Target, a bacterial Asp/Glu/hydantoin racemase: MGNLALIHTVPPLIEVFNKLCADLLPGVQVMHILDEPLLKIIRKNPDSKREYLVQRLKDHVLAVEETGADVALVTCSSASPFVDDIREECSIPVLKIDDAMLAEAVRRGARIGVVATNRTTLDPTRQALERLAKSMGKDIEVITVFVEDALQPLIQGEGAVHDRKVKDAVKGLFTEVDVVVLAQASMARVLDIIKRPSLNT

Starting nanobody, numbered sequentially along the chain: EVQLLESGGGLVQPGGSLRLSCAASGRLPGVYSMAWFRQAPGKERELVSEIYITSRLYYADSVKGRFTISRDNSKNTLYLQMNSLKPEDTAVYYCNALLPSKRAFESYWGQGTLVTVSS

This is the structural model for those sequences.
């Protein structure tokens, strides 16, 4: 029996993860922290508020450590850059929502493509892949692709245009890579992870 | 620390079967997944099959339908049943365990067991 702590920034994820954990991890005790303001601050002032954001996230992890959590999972992909800053100072593992997907990609191929509709996710995703590959003793090559005009159609309700642009970019990448990772916009990212995506891997 | 010891490799004719075992010991609580990798001469190590803490399974396309991954939690042992073996399956097979760590995940490897499929 283990204790899992989940740190969210959007309310619907509490019920989503309660259902997932009950179905997939029976016997694991689950605890939630919801911090809606955290996401709003990240979207507005990420660089100028970096120390504040790091400390606030660290305080959440320390709080769940006091309740006996064995692992913490930060479910907000926009908070992922700040997790890296706190990991060494916490007594339990702190996972980012995309760590498992990225680890699986590293395990499945040596040439990894990253497709993103938000430019700010490319460098952090590449760096995470490179760190995971090093910890696993594997050499990888990462190729990143930004799909510049795909995010706006999704926001405007034209999901089919978004999906086609992303699909075309992925198809082009498979001439050069073994595995593709989709690093979609952060507001949809957690839901997409459940359905991710192994086009040919 | 996690220690992994593979066994069950050997020489077999095409169409034959082998069962690999991987005995795990050490710090086992919280293992995220266990997996079999293989490395053929002159090729990169590749993921063959993986079983996750959730019991979700993964198989590489090249082995789907022929290989079956399983585990016995009471014995901390991972298995790979390999049927309908082909010369292309010739490789050193490695057991692997993936655990959460302060650096996200940490990977532990066995020493490998050689499987040769040859007439």

All structures and binding changes here are computational predictions, not observations.

## Variant 1

The starting nanobody is the first template, the design to beat. What follows from mutating its CDR3 phenylalanine 105 to glutamate?

Result: The mutation is predicted to destabilize the complex greatly, leaving no reliable pose. Phe105 packs against the target's Leu95, Asp99, Ala100 and Ala103, and its backbone hydrogen-bonds to Ser135. A carboxylate probably suits neither this largely nonpolar patch nor the acidic Asp99.

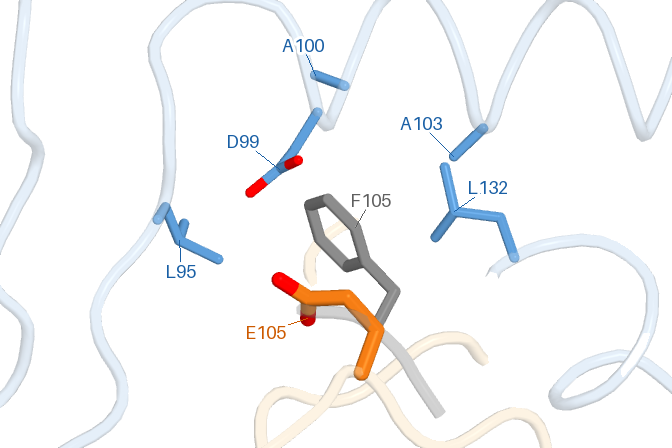
Phenylalanine 105 to glutamate, overlaid on the template's pose near Leu95, Asp99 and Ala103, with the old side chain gray, the new one orange and target residues blue. Throughout, dashed lines are the polar contacts of just the one model drawn; only those that persist from model to model count as bonds in the text.

## Variant 2

How does the nanobody fare with alanine 35 to aspartate, tyrosine 58 to glutamine and leucine 98 to phenylalanine?

Result: Strong destabilization is predicted, and the binding mode becomes uncertain. In the template, Ala35 (CDR1) grazes the target's Arg107, Leu98 (CDR3) packs against it, and Tyr58 (CDR2) rests on target Arg108. Larger side chains may crowd Arg107, but no single mutation can be blamed.

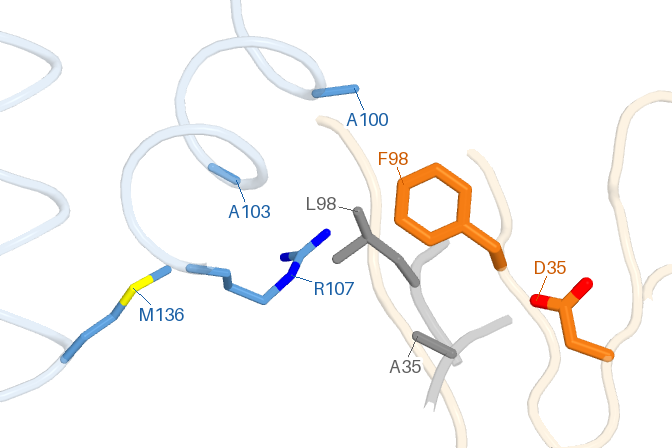
Leucine 98 to phenylalanine and alanine 35 to aspartate, near target Ala103, Arg107 and Met136.

## Variant 3

What does serine 101 to methionine do in CDR3?

Result: It is predicted to destabilize the complex severely, with no dependable pose. Ser101 only brushes the target's Pro93, so lost contacts do not explain the result.

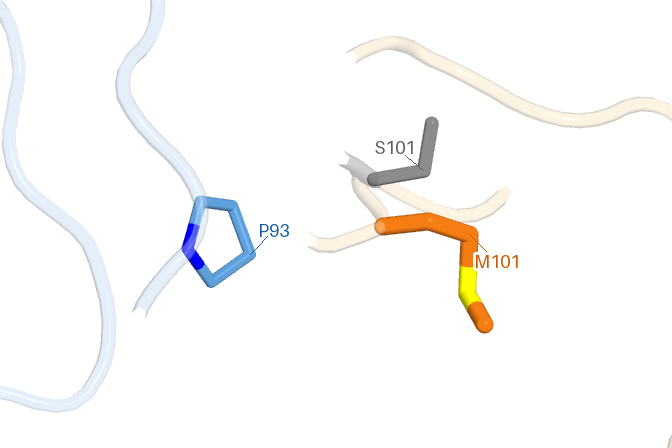
Serine 101 to methionine, overlaid on the template's pose beside target Pro93.

## Variant 4

What happens with alanine 35 to proline, isoleucine 53 to tryptophan and proline 100 to arginine?

Result: Together they are predicted to destabilize the complex sharply, and the nanobody cannot be placed with confidence. Its Ala35 lies at the edge of target Arg107, Ile53 (CDR2) packs on Leu25, and Pro100 (CDR3) covers Pro93 and Leu95. Proline could distort the strand at 35, while tryptophan adds bulk and arginine brings charge to nonpolar contacts. Any of these could be responsible.

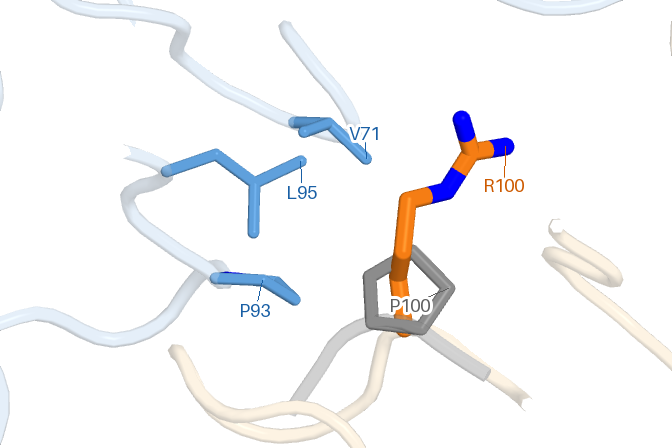
Proline 100 to arginine, overlaid on the template's pose near target Val71, Pro93 and Leu95.

## Variant 5

What is the effect of leucine 98 to valine alone?

Result: A large destabilization is predicted, without a trustworthy pose. The binder's Leu98 packs against target Arg107. Valine is also hydrophobic but is shorter and branches nearer the backbone, so leucine's particular shape seems to matter.

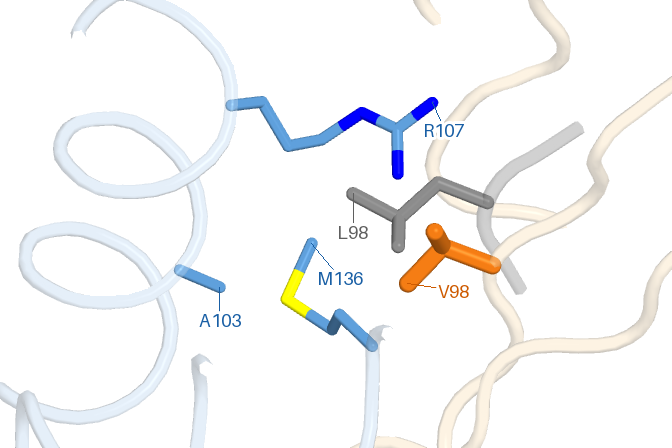
Leucine 98 to valine, among target Ala103, Arg107 and Met136.

## Variant 6

How does phenylalanine 105 to leucine compare with the template?

Result: Leucine is predicted to destabilize the complex greatly, and no clear pose emerges. It stays nonpolar but probably cannot cover the target's Leu95, Asp99, Ala100 and Ala103 as the flat ring does.

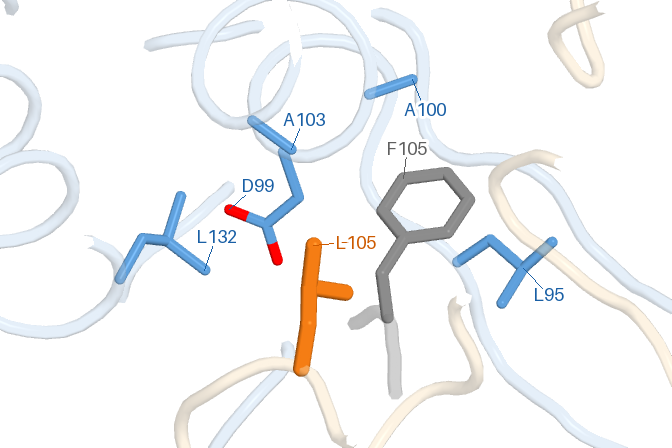
Phenylalanine 105 to leucine, near target Leu95, Ala100, Ala103 and Leu132.

## Variant 7

What comes of serine 33 to aspartate, proline 100 to tyrosine and phenylalanine 105 to arginine?

Result: The trio is predicted to be strongly destabilizing, leaving the pose unresolved. Ser33 (CDR1) has only marginal contact with target Arg107, but binder Pro100 and Phe105 both pack on target Leu95. Losing the ring is a plausible cause, given the earlier mutations at 105, though it is not isolated here.

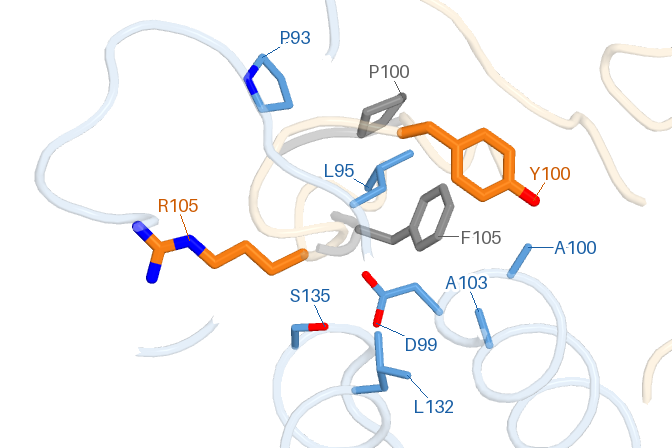
Phenylalanine 105 to arginine and proline 100 to tyrosine, overlaid on the template's pose near target Pro93, Leu95 and Asp99.

## Variant 8

How does the complex respond to glycine 30 to phenylalanine, glutamate 106 to threonine and serine 107 to alanine?

Result: The combination is predicted to stabilize the complex and becomes the template. Gly30 (CDR1) has no lasting target contact, whereas Phe30 packs on Gly2, Leu4 and Val71 in the target's strands and on Asp70 in a loop. In CDR3, Thr106 lightly touches target Ser135, where Glu106 makes no steady contact. Ala107 packs on target Met136, which Ser107 only skims. The added nonpolar packing may explain the gain, but the mutations share the credit.

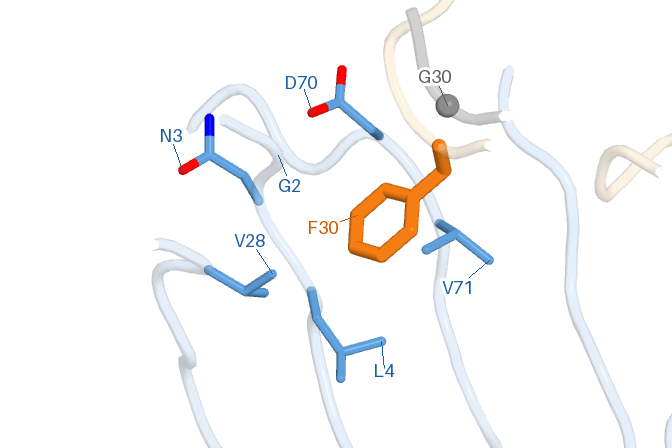
Glycine 30 to phenylalanine, with target Gly2, Leu4, Asp70 and Val71.

## Variant 9

What do leucine 98 to valine, serine 101 to arginine and arginine 103 to histidine do together?

Result: They are predicted to destabilize the complex heavily, and no convincing pose remains. In this template, Leu98 packs on target Arg107 and Met136, Ser101 grazes Pro93, and the binder's Arg103 rests on Ser135. Valine 98 may be enough to explain the loss, given its effect in variant 5.

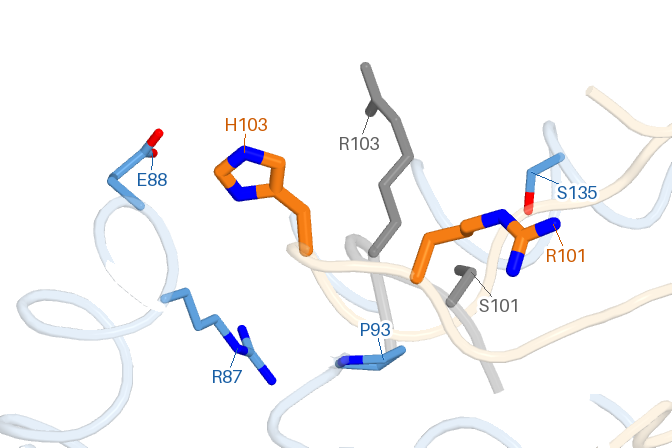
Arginine 103 to histidine and serine 101 to arginine, near target Glu88, Pro93 and Ser135.

## Variant 10

What about proline 29 to threonine, phenylalanine 30 to asparagine and phenylalanine 105 to tyrosine?

Result: The prediction is a large destabilization with an uncertain binding mode. Pro29 (CDR1) packs on target Asp70, Phe30 covers the Leu4 and Val71 patch, and Phe105 now also reaches Leu132. Asparagine removes one ring and tyrosine adds a hydroxyl to the other, so added polarity at either site could be the cause.

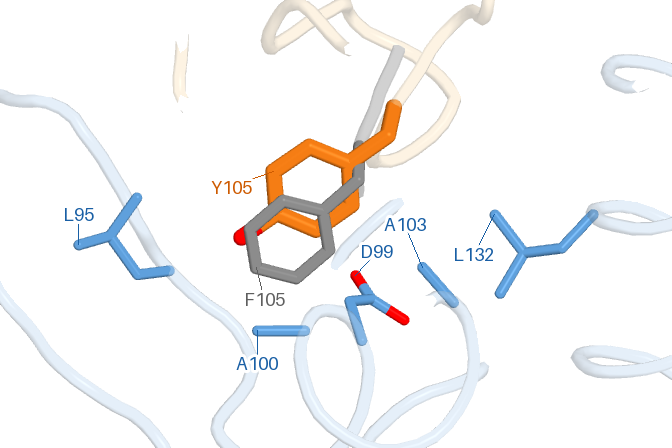
Phenylalanine 105 to tyrosine, near target Leu95, Ala103 and Leu132.

## Variant 11

How does proline 29 to serine fare by itself?

Result: The predicted stability of the complex is essentially unchanged, and the template stays. Ser29 gives up proline's packing on target Asp70, suggesting that this contact contributes little.

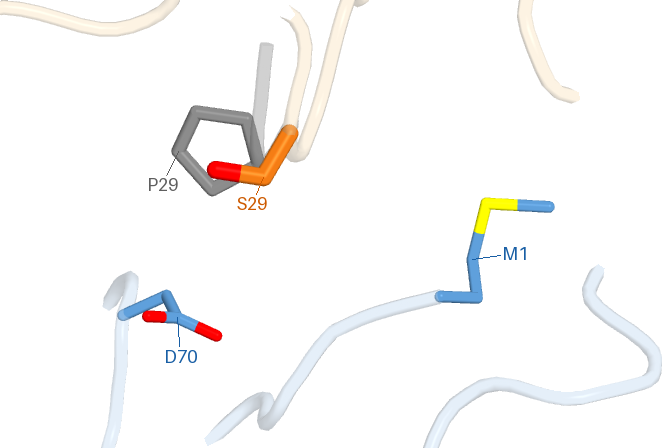
Proline 29 to serine, near target Met1 and Asp70.

## Variant 12

What follows from asparagine 96 to aspartate in CDR3?

Result: This mutation is predicted to stabilize the complex and is carried forward. Asn96 hydrogen-bonds to Arg107 on a target helix, and Asp96 turns that contact into a salt bridge. The side chains are nearly the same shape, so the gain likely comes from adding a complementary charge without adding bulk.

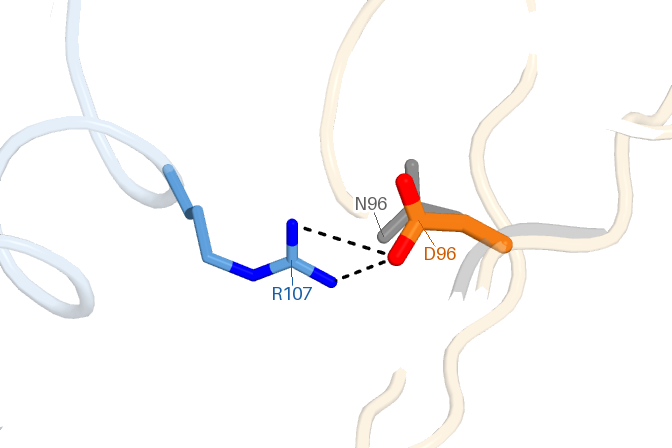
Asparagine 96 to aspartate, beside target Arg107.

## Variant 13

What happens with proline 29 to phenylalanine, glutamate 50 to glutamine and tyrosine 58 to glutamate?

Result: A large destabilization is predicted. Phe29 loses the contact with target Asp70. In CDR2, Gln50 makes a hydrogen bond to target Arg107 in place of a salt bridge and packing. Glu58 trades packing on target Arg108 for a salt bridge, but sits near the like-charged Glu104. The binder also loses the Tyr32 hydrogen bond and Arg56 salt bridge to Glu104, and Leu47's packing on Arg107. One new ion pair apparently cannot offset this wider disruption.

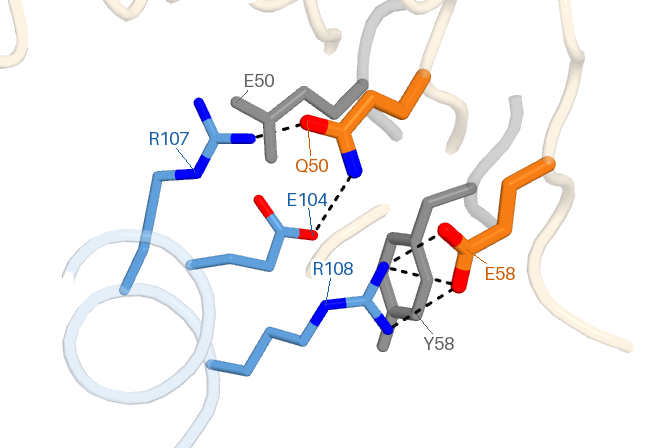
Tyrosine 58 to glutamate and glutamate 50 to glutamine, with target Glu104, Arg107 and Arg108.

## Variant 14

What is the effect of tyrosine 52 to arginine, aspartate 96 to glutamate and serine 101 to asparagine?

Result: These are predicted to destabilize the complex greatly. Tyr52 (CDR2) packs on target Glu104 and hydrogen-bonds to Arg108, whereas Arg52 forms a salt bridge with Glu104 but puts positive charge beside Arg108. Glu96 keeps the salt bridge to target Arg107, and Asn101 still just brushes Pro93. The binder's Ser33 and Thr106 gain hydrogen bonds, while its Tyr32 and Arg56 lose their polar links to Glu104. Arg52 may displace those partners, though it is not tested alone.

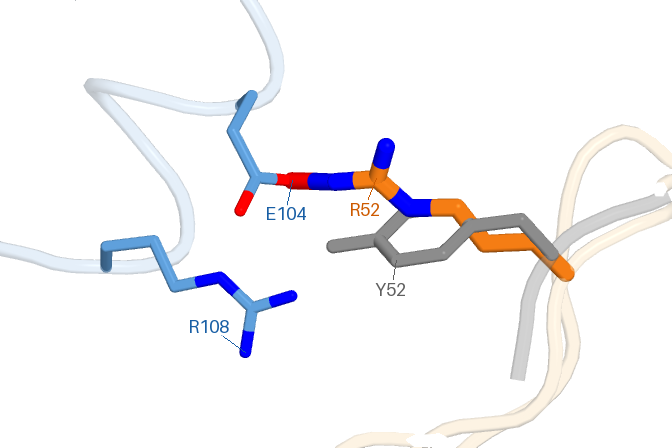
Tyrosine 52 to arginine, with target Glu104 and Arg108.

## Variant 15

How does the nanobody fare with tyrosine 32 to phenylalanine, alanine 35 to asparagine and tyrosine 58 to lysine?

Result: Here the complex is predicted to be strongly destabilized. Phe32 (CDR1) still packs on target Ala100 but lacks the hydroxyl that bonds to Glu104. Asn35, like alanine, only grazes target Arg107, and binder Leu47 loses its packing there. Lys58 keeps contact with target Arg108 and gains a salt bridge to Glu104, but brings two positive charges together. That repulsion and the missing hydrogen bond may both contribute.

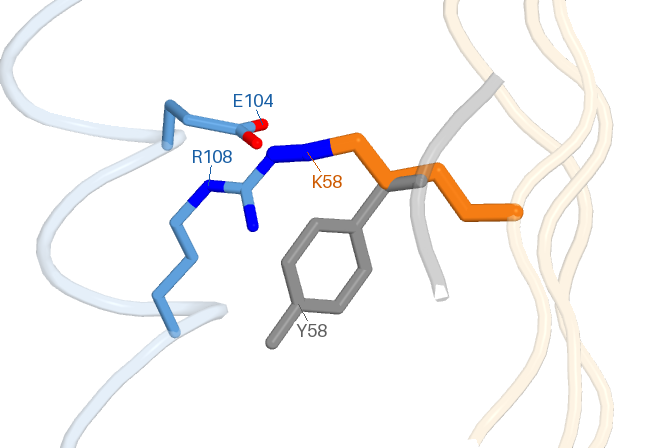
Tyrosine 58 to lysine, with target Glu104 and Arg108.

## Variant 16

What comes of proline 29 to serine, tyrosine 59 to histidine and alanine 107 to asparagine?

Result: The set is predicted to stabilize the complex and becomes the template. The binder's Asn107 packs on target Met136, whereas Ala107 in the preceding template only skims target Arg107. Neighboring Thr106 gains hydrogen bonds to the side chain and backbone of target Ser135. Ser29, neutral on its own earlier, lightly touches target Met1 and Asp70, and CDR2 position 59 has no steady contact before or after. A closer CDR3 fit is a plausible explanation, but no variant isolates it.

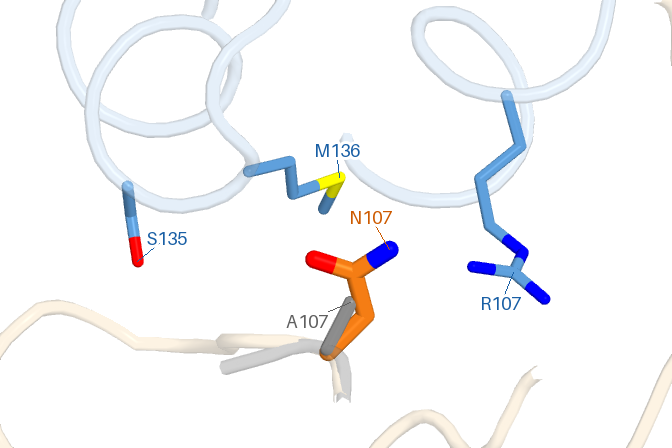
Alanine 107 to asparagine, near target Arg107, Ser135 and Met136.

## The overall best design

Variant 16 has a confidently modelled interface and is predicted to form a much more stable complex than the starting nanobody. It carries Ser29, Phe30, His59, Asp96, Thr106 and Asn107.

Final sequence: EVQLLESGGGLVQPGGSLRLSCAASGRLSFVYSMAWFRQAPGKERELVSEIYITSRLYHADSVKGRFTISRDNSKNTLYLQMNSLKPEDTAVYYCDALLPSKRAFTNYWGQGTLVTVSS

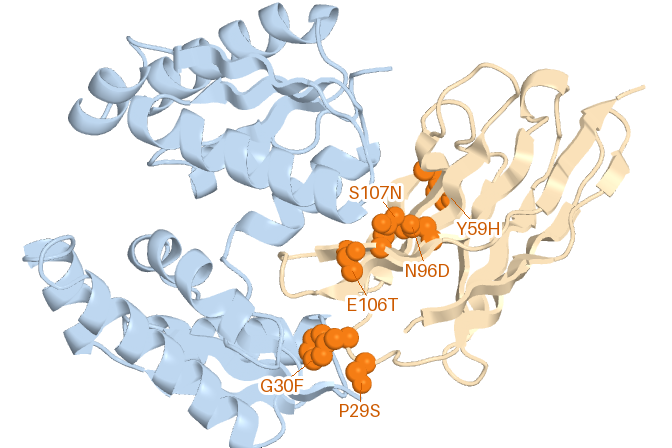
The final complex, with the target pale blue, the binder pale orange and side chains that differ from the start as orange spheres.

## What this target wants

The predictions favor surrounding target Arg107 with acidic side chains at binder positions 50 and 96, and with nonpolar packing from Phe37 and Leu98. Aspartate 96 is the only gain traced to a single mutation.

They also favor phenylalanine at 105 on the target's Leu95, Ala100 and Ala103 patch, with binder Pro100 alongside. Phe30 on target Leu4 and Val71, and Thr106 and Asn107 against target Ser135 and Met136, extend the interface, though each arrives with other mutations.

Around the oppositely charged target residues Glu104 and Arg108, the favored designs keep tyrosines at 32, 52 and 58, together with Arg56. Every variant that puts a charge at 52 or 58 fares much worse despite a new salt bridge, although each carries other mutations too. The predictions most directly discourage glutamate or leucine at 105, valine at 98 and methionine at 101.